Minibinder design against an FMN-dependent NADH:quinone oxidoreductase

A tyrosine on a strand, offering a ring for packing and a hydroxyl for hydrogen bonding, is the landmark of this site on an FMN-dependent NADH:quinone oxidoreductase from Alphaproteobacteria. Every structure and binding outcome here is computed, not measured.

Target sequence: MKLLHINASIMGDKSVTRQLSQDIVDHYINENPSAQVITYDLDKNPIPFLSSASFTDKTEQAIAEKTLNDFLESDIIVIGTPMYNFGIPAQLKAWVDRISVAGTTFKYTENGPQGLITDKKIVIASSRGSAYGPETAHLDHQEKHLQSVFGLFGLTGDAVQIIRAEGVNLAPDAAEKEIAKARTKIPALA

Starting binder, 63 residues: GLTAEELRRALRKLQAFLEEKGVLEPFRDAFARLESFSKKEQYELWDAVHKKFGVNLPPADMN

Predicted starting complex, target first:
Amino acid sequence: MKLLHINASIMGDKSVTRQLSQDIVDHYINENPSAQVITYDLDKNPIPFLSSASFTDKTEQAIAEKTLNDFLESDIIVIGTPMYNFGIPAQLKAWVDRISVAGTTFKYTENGPQGLITDKKIVIASSRGSAYGPETAHLDHQEKHLQSVFGLFGLTGDAVQIIRAEGVNLAPDAAEKEIAKARTKIPALA
Amino acid sequence: GLTAEELRRALRKLQAFLEEKGVLEPFRDAFARLESFSKKEQYELWDAVHKKFGVNLPPADMN
Repeated sequence: MKLLHINASIMGDKSVTRQLSQDIVDHYINENPSAQVITYDLDKNPIPFLSSASFTDKTEQAIAEKTLNDFLESDIIVIGTPMYNFGIPAQLKAWVDRISVAGTTFKYTENGPQGLITDKKIVIASSRGSAYGPETAHLDHQEKHLQSVFGLFGLTGDAVQIIRAEGVNLAPDAAEKEIAKARTKIPALA
Repeated sequence: GLTAEELRRALRKLQAFLEEKGVLEPFRDAFARLESFSKKEQYELWDAVHKKFGVNLPPADMN
């Protein structure tokens, strides 16, 4: 079993999603102690942004190829991501652009895009400082963006699972309470 | 979905970009035959180019 563990928060040890994503990884390791884990810290080791250099720079292309192959070879992908400015962190978007490859993770056809990925699980540990209820749901582009990306690859329904800590900045002890609540959902992960 | 004509225009923009960057050569023969390609073959060329470089630029967004 291969696990890919991705953290996008800039907050280091204070990050809600770095803690939750590690708890999720530990859950899967406990179930399969021989699991191999590849870890990406996107704050310390960012992936180059997609640019015109992506077509010419061989060093960047080698990084992109390794990034894609680590995704393709992994059975479970655990992503720790806060919400920054209503969406995913820029460094996580850079990773998304390197695994979204026409002809590899999906393909274009006369009948629209067709996903090419099977037999993977995506588990997202997400956080947001505020709460996004019905009146503000239209502002939340974090989880929906990732769900659309993995859906493009053919990963839908229970293939994409979310462990969410919401409202973590609404009170002095909110982060602790929301982490504890989110953690109770980890044993039920498929 | 794009019409065949719209997709061909996107492919010609992609061709011009690849030529400007000096990376067209692996695809030059395919682009030379582009006018004879079916819509399916046009999408296959699109995917082949993007697979070569490990990217995704949706054809509708070639501007």

The tyrosine is target Y108, and the site extends along a loop around A102 to a helix bearing F55. The binder meets it with helix 1, helix 3 and the loop that follows helix 3. Mutations are always in the binder. Each variant is built on and compared with the reference, the best design so far, which is initially the starting binder.

1. Q: In which direction do K21Q and P58F push predicted binding?

A: Downward. In helix 1, K21 packs against target T56, whereas the shorter glutamine only grazes S52 and T56. The loop's new F58 presses on target Y108, which proline hardly reaches, but binder N56 stops packing there. Binder K51 and L57 also lose packing on target G103 and F55. These losses may outweigh the gain.

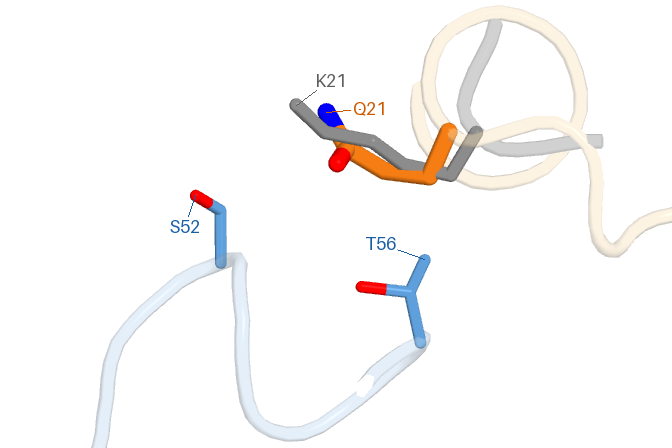
K21Q near target S52 and T56, with the old side chain gray, the new one orange and target residues blue. These views use one predicted model apiece and draw its polar contacts as dashes; the text follows the consensus of the predictions, so the two can differ.

2. Q: Would the F17L, V23L variant be expected to outcompete the reference for the target?

A: No, it would plausibly lose by a wide margin. In the reference, F17 in helix 1 rests on target S52 and F55, while loop residue V23 skims F55 and T56. Leucine removes a ring at one position and adds bulk at the other. The variant has no reliable modelled placement, so the cause stays open.

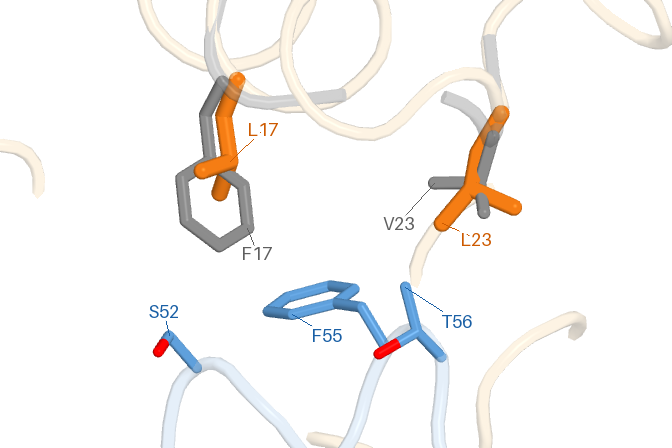
F17L and V23L beside target S52, F55 and T56.

3. Q: Claim: the K40R, K51F variant is a better predicted binder than the reference. Agree or disagree?

A: Disagree; it is predicted to bind far worse. Both positions are in helix 3. K40 only brushes target E110, while K51 packs on G103 and shares a backbone hydrogen bond with A102. Arginine keeps the charge, so the rigid ring at 51 is the likelier suspect, but no dependable complex emerges to check this.

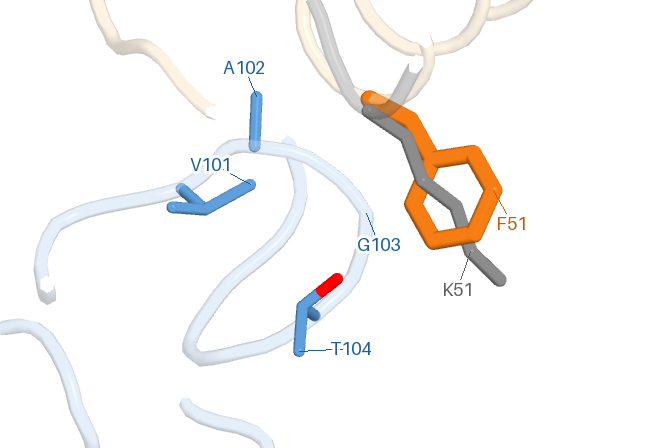
K51F beside target V101, A102, G103 and T104.

4. Q: Which way do F53M and P58E move computed binding?

A: Steeply downward. F53 in helix 3 packs against target F55, and P58 lies at the fringe of Y108. The mutations replace a ring with a flexible chain and a rigid proline with an acid. Either might loosen the interface, but the variant's position is too uncertain to tell.

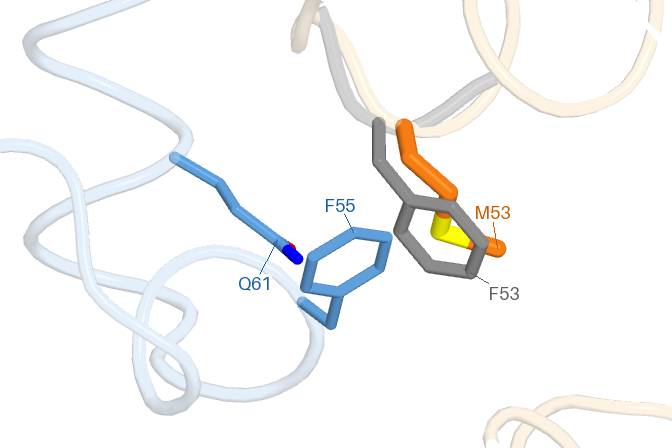
F53M with target F55 and Q61.

5. Q: Would the F17Y, H50N variant beat the reference in predicted binding?

A: Yes, plausibly it would. Y17 keeps the aromatic packing on target F55 but drops the contact with S52. In helix 3, the smaller polar N50 packs on target A102 just as histidine does. No added contact explains the gain, and neither mutation can take sole credit. Both carry forward in the new reference.

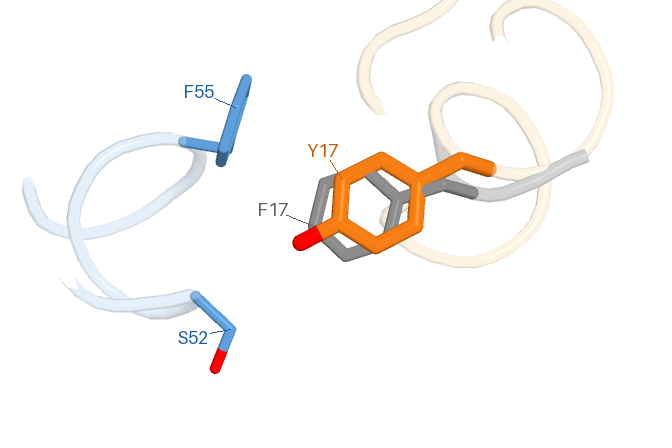
F17Y next to target S52 and F55.

6. Q: Claim: adding D47N and D61A gives a better predicted binder. Agree or disagree?

A: Agree, it is predicted to bind better. Like the aspartate, N47 in helix 3 packs on target G103, K107 and Y108 and hydrogen-bonds to the Y108 backbone. Loop position 61 has no lasting contact before or after. A neutral amide may be easier to bury than an acid, though the unchanged contacts cannot show this or separate the mutations. Both join the reference.

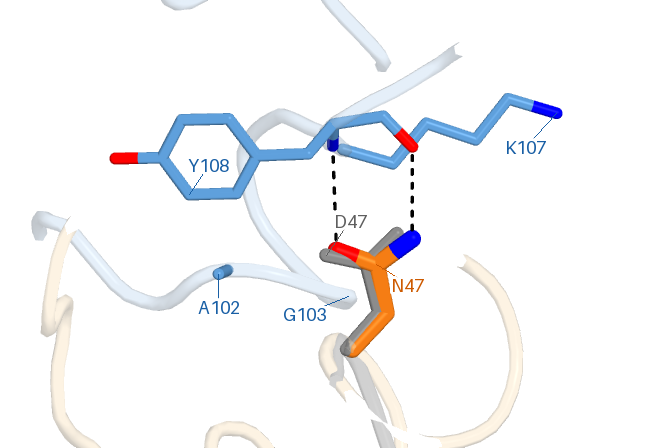
D47N among target A102, G103, K107 and Y108.

7. Q: In which direction do V55S and L57F push predicted binding?

A: Downward. In the binder's loop, serine keeps valine's backbone hydrogen bond to target A102 but gives up its packing on L50 and F55. F57 meets target F55 as leucine does. Binder N56 trades its packing and side-chain bond with Y108 for bonds involving backbone atoms, and P58 moves onto Y108. Lost nonpolar contact and a shifted loop may both contribute.

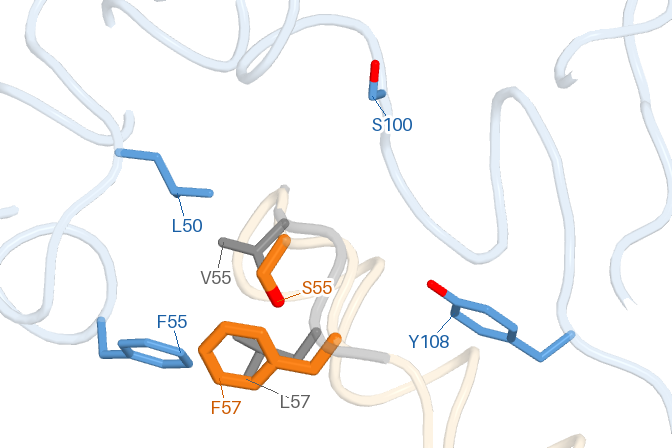
V55S and L57F with target L50, F55, S100 and Y108.

8. Q: Would the P58D, N63D variant be expected to outcompete the reference?

A: Plausibly not; they look evenly matched. D58 packs on target Y108 more than proline does, while the terminal position 63 makes no consistent contact either way. Binder K39 slips off target E110, and L57 off F55. Gains and losses may cancel, and the reference stays.

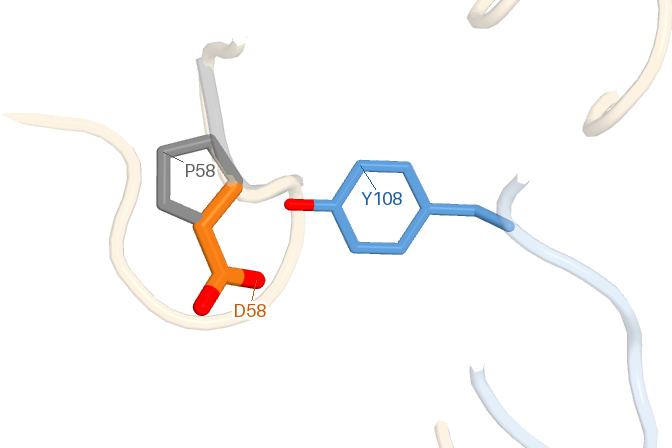
P58D beside target Y108.

9. Q: Claim: the Y17N, K51Q variant is a better predicted binder. Agree or disagree?

A: Disagree; it comes out about equal. N17 loses tyrosine's hold on target F55, and binder V55 leaves L50 and F55. However, binder K21 now packs on S52 and F55, and Q51 keeps lysine's contacts while adding hydrogen bonds to target T104 and the G103 backbone. These gains may offset the lost packing. Neither mutation is kept.

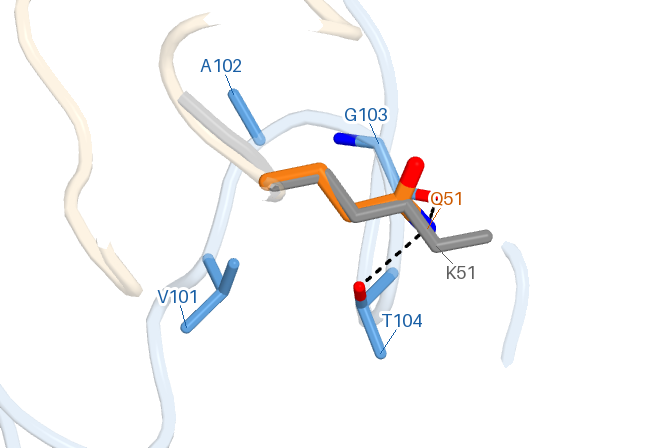
K51Q with target V101, A102, G103 and T104.

10. Q: Where do N50F and F53M send predicted binding?

A: Far downward. Binder F50 packs on target F55, abandoning asparagine's contact with A102. M53 still touches F55, but binder L57 no longer does, and P58 settles on Y108. The large ring at 50 may rearrange this patch. F53M also appears in variant 4, casting suspicion on methionine, although it is never tested alone.

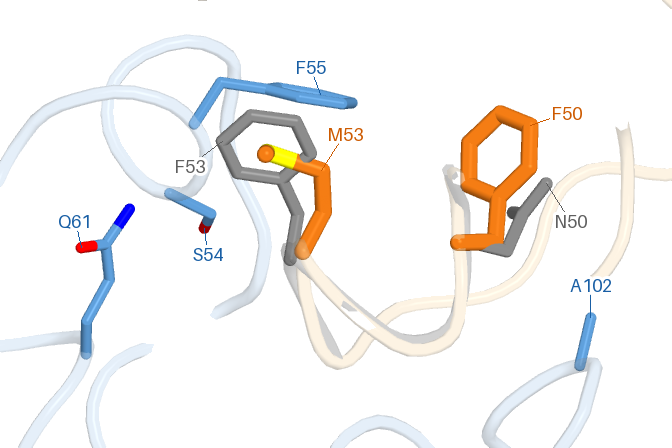
N50F and F53M with target S54, F55, Q61 and A102.

11. Q: Would the K51W, V55N variant be expected to outcompete the reference?

A: No, it would plausibly lose badly. In the reference, both residues hydrogen-bond backbone to backbone with target A102, and V55 also packs on L50 and F55. The variant finds no trustworthy docking position. Together with variants 3 and 7, this suggests that a ring at 51 or a polar group at 55 fits poorly.

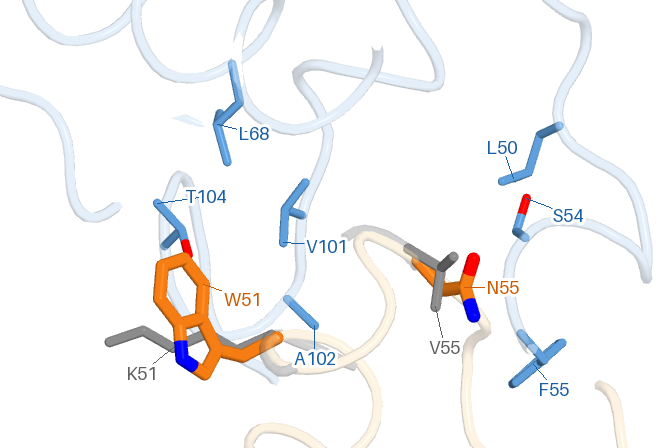
K51W and V55N with target L50, S54, F55, L68, V101, A102 and T104.

12. Q: Claim: the K39H, G54D variant is a better predicted binder. Agree or disagree?

A: Disagree; it is about equal in the prediction. H39 in helix 3 keeps lysine's packing on target E110, suggesting that a full positive charge is optional here. In the loop, G54 skims target D97 and V101, whereas aspartate reaches L68. An acid against leucine probably offers little, and the reference stands.

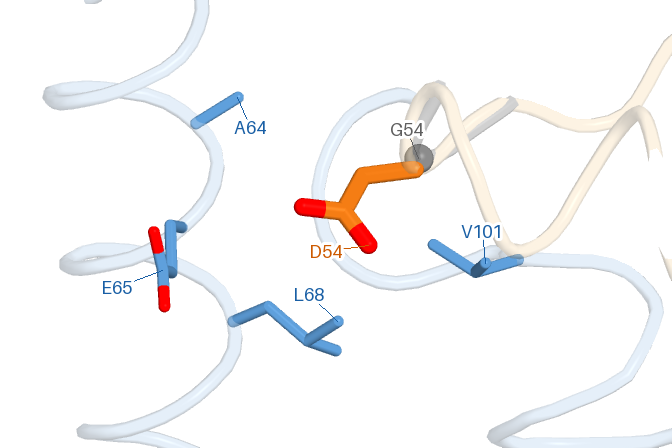
G54D near target A64, E65, L68 and V101.

13. Q: In which direction do N56W and P58W push computed binding?

A: Sharply downward. N56 packs on target F106 and Y108 and hydrogen-bonds to Y108. W56 spreads over L50, D97, S100 and F106 but holds Y108 only through its own backbone. W58 goes well beyond proline's slight touch, bonding to target Y108 and packing on it and P113. The added contact apparently cannot replace asparagine's fit, or two large rings strain the loop.

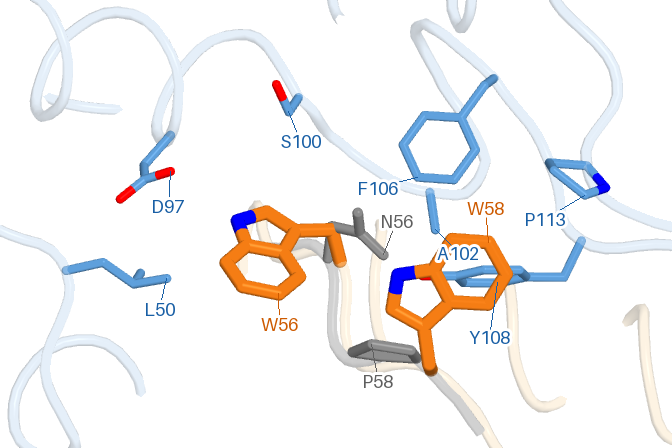
N56W and P58W among target L50, D97, S100, A102, F106, Y108 and P113.

14. Q: Would the N50L, P58F variant win over the reference in predicted binding?

A: No, plausibly it would lose. L50 in the binder keeps the packing on target A102, F58 adds packing on Y108, and binder K21 meets T56. Binder L57 leaves F55, but it also does so in the evenly matched variant 8, so contacts alone do not explain the decline. Position 50 may prefer a polar group, or 58 may dislike a ring.

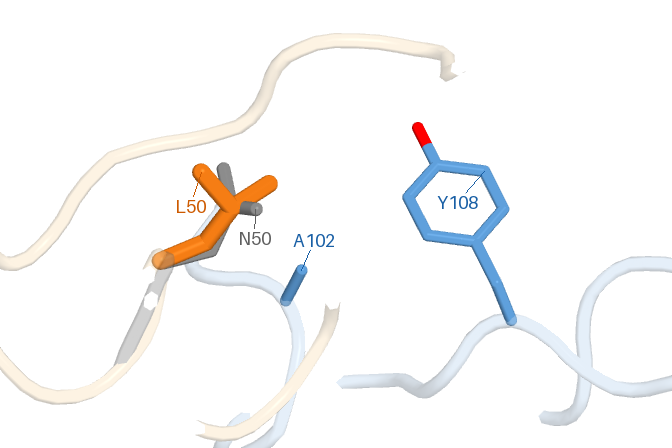
N50L with target A102 and Y108.

15. Q: Claim: the K51Q, P59M variant is a better predicted binder. Agree or disagree?

A: Disagree; it is predicted to bind worse. Q51 again adds hydrogen bonds to target G103 and T104. In the loop, however, methionine loses the packing of P59 on target Y108, and binder K39 leaves E110. Since variant 9 holds level with K51Q, losing the proline's compact ring is the more likely cause.

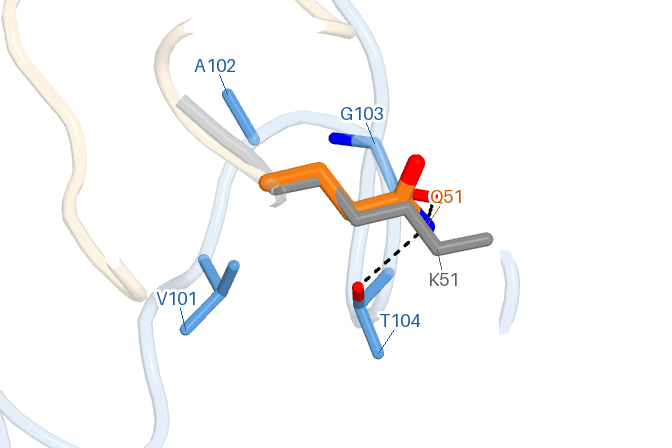
K51Q alongside target V101, A102, G103 and T104.

16. Q: Which way do Y43L and N56I move predicted binding?

A: Strongly downward. In helix 3, L43 keeps tyrosine's contacts with target T109 and E110 but misses Y108. I56 packs on S100 and F106, losing asparagine's packing and hydrogen bond with Y108. Binder P58 gains contact with Y108, while L57 leaves F55. Both mutations withdraw from the target's tyrosine, which plausibly explains the drop.

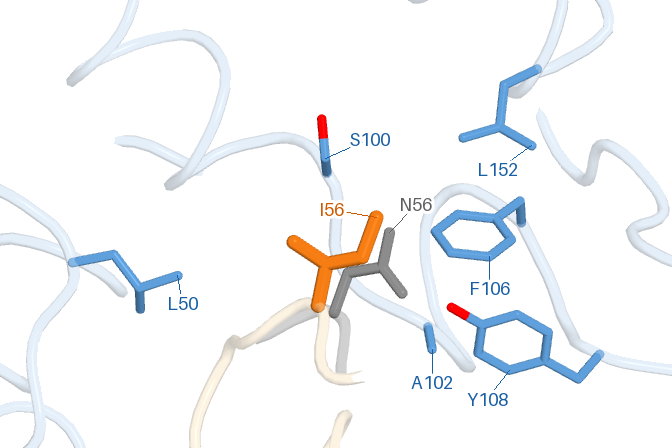
N56I with target L50, S100, A102, F106, Y108 and L152.

The best design overall is variant 6, carrying F17Y, D47N, H50N and D61A. It is predicted to bind far better than the starting binder, with a confidently modelled interface.

Final binder: GLTAEELRRALRKLQAYLEEKGVLEPFRDAFARLESFSKKEQYELWNAVNKKFGVNLPPAAMN

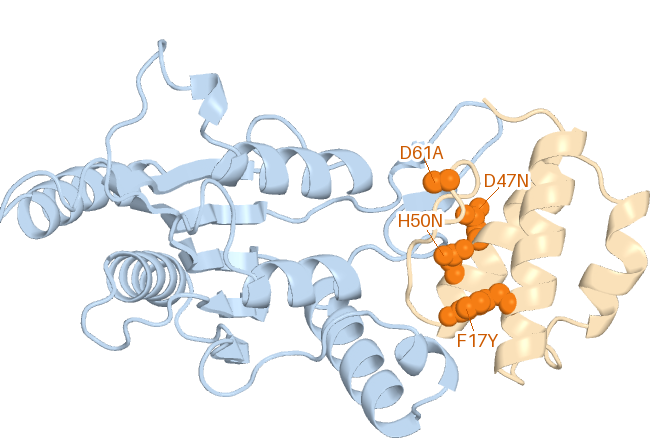
The final complex, with the target pale blue, the binder pale orange and side chains that differ from the start as orange spheres.

Because the mutations come in pairs, the preferences at single positions are inferences. Around target Y108, the predictions favor aromatic binder residues Y43 and W46 (the latter never varied), a compact P59 and two amides: N47 bonding to the target's backbone and N56 to its side chain. Against target F55 they favor a largely nonpolar cluster of Y17, F53, V55 and L57, though lost packing at 17 and 55 can apparently be offset. Along target A102 and G103, they favor a small polar residue at binder position 50 and lysine or glutamine at 51, with the backbone bonds from 51 and 55 intact.

The predictions disfavor variants with large rings at binder positions 50, 51, 56 or 58, methionine at 53 or 59, or a polar side chain at 55. Above all, they favor preserving the close fit around target Y108 and F55 over adding bulk to make more contacts.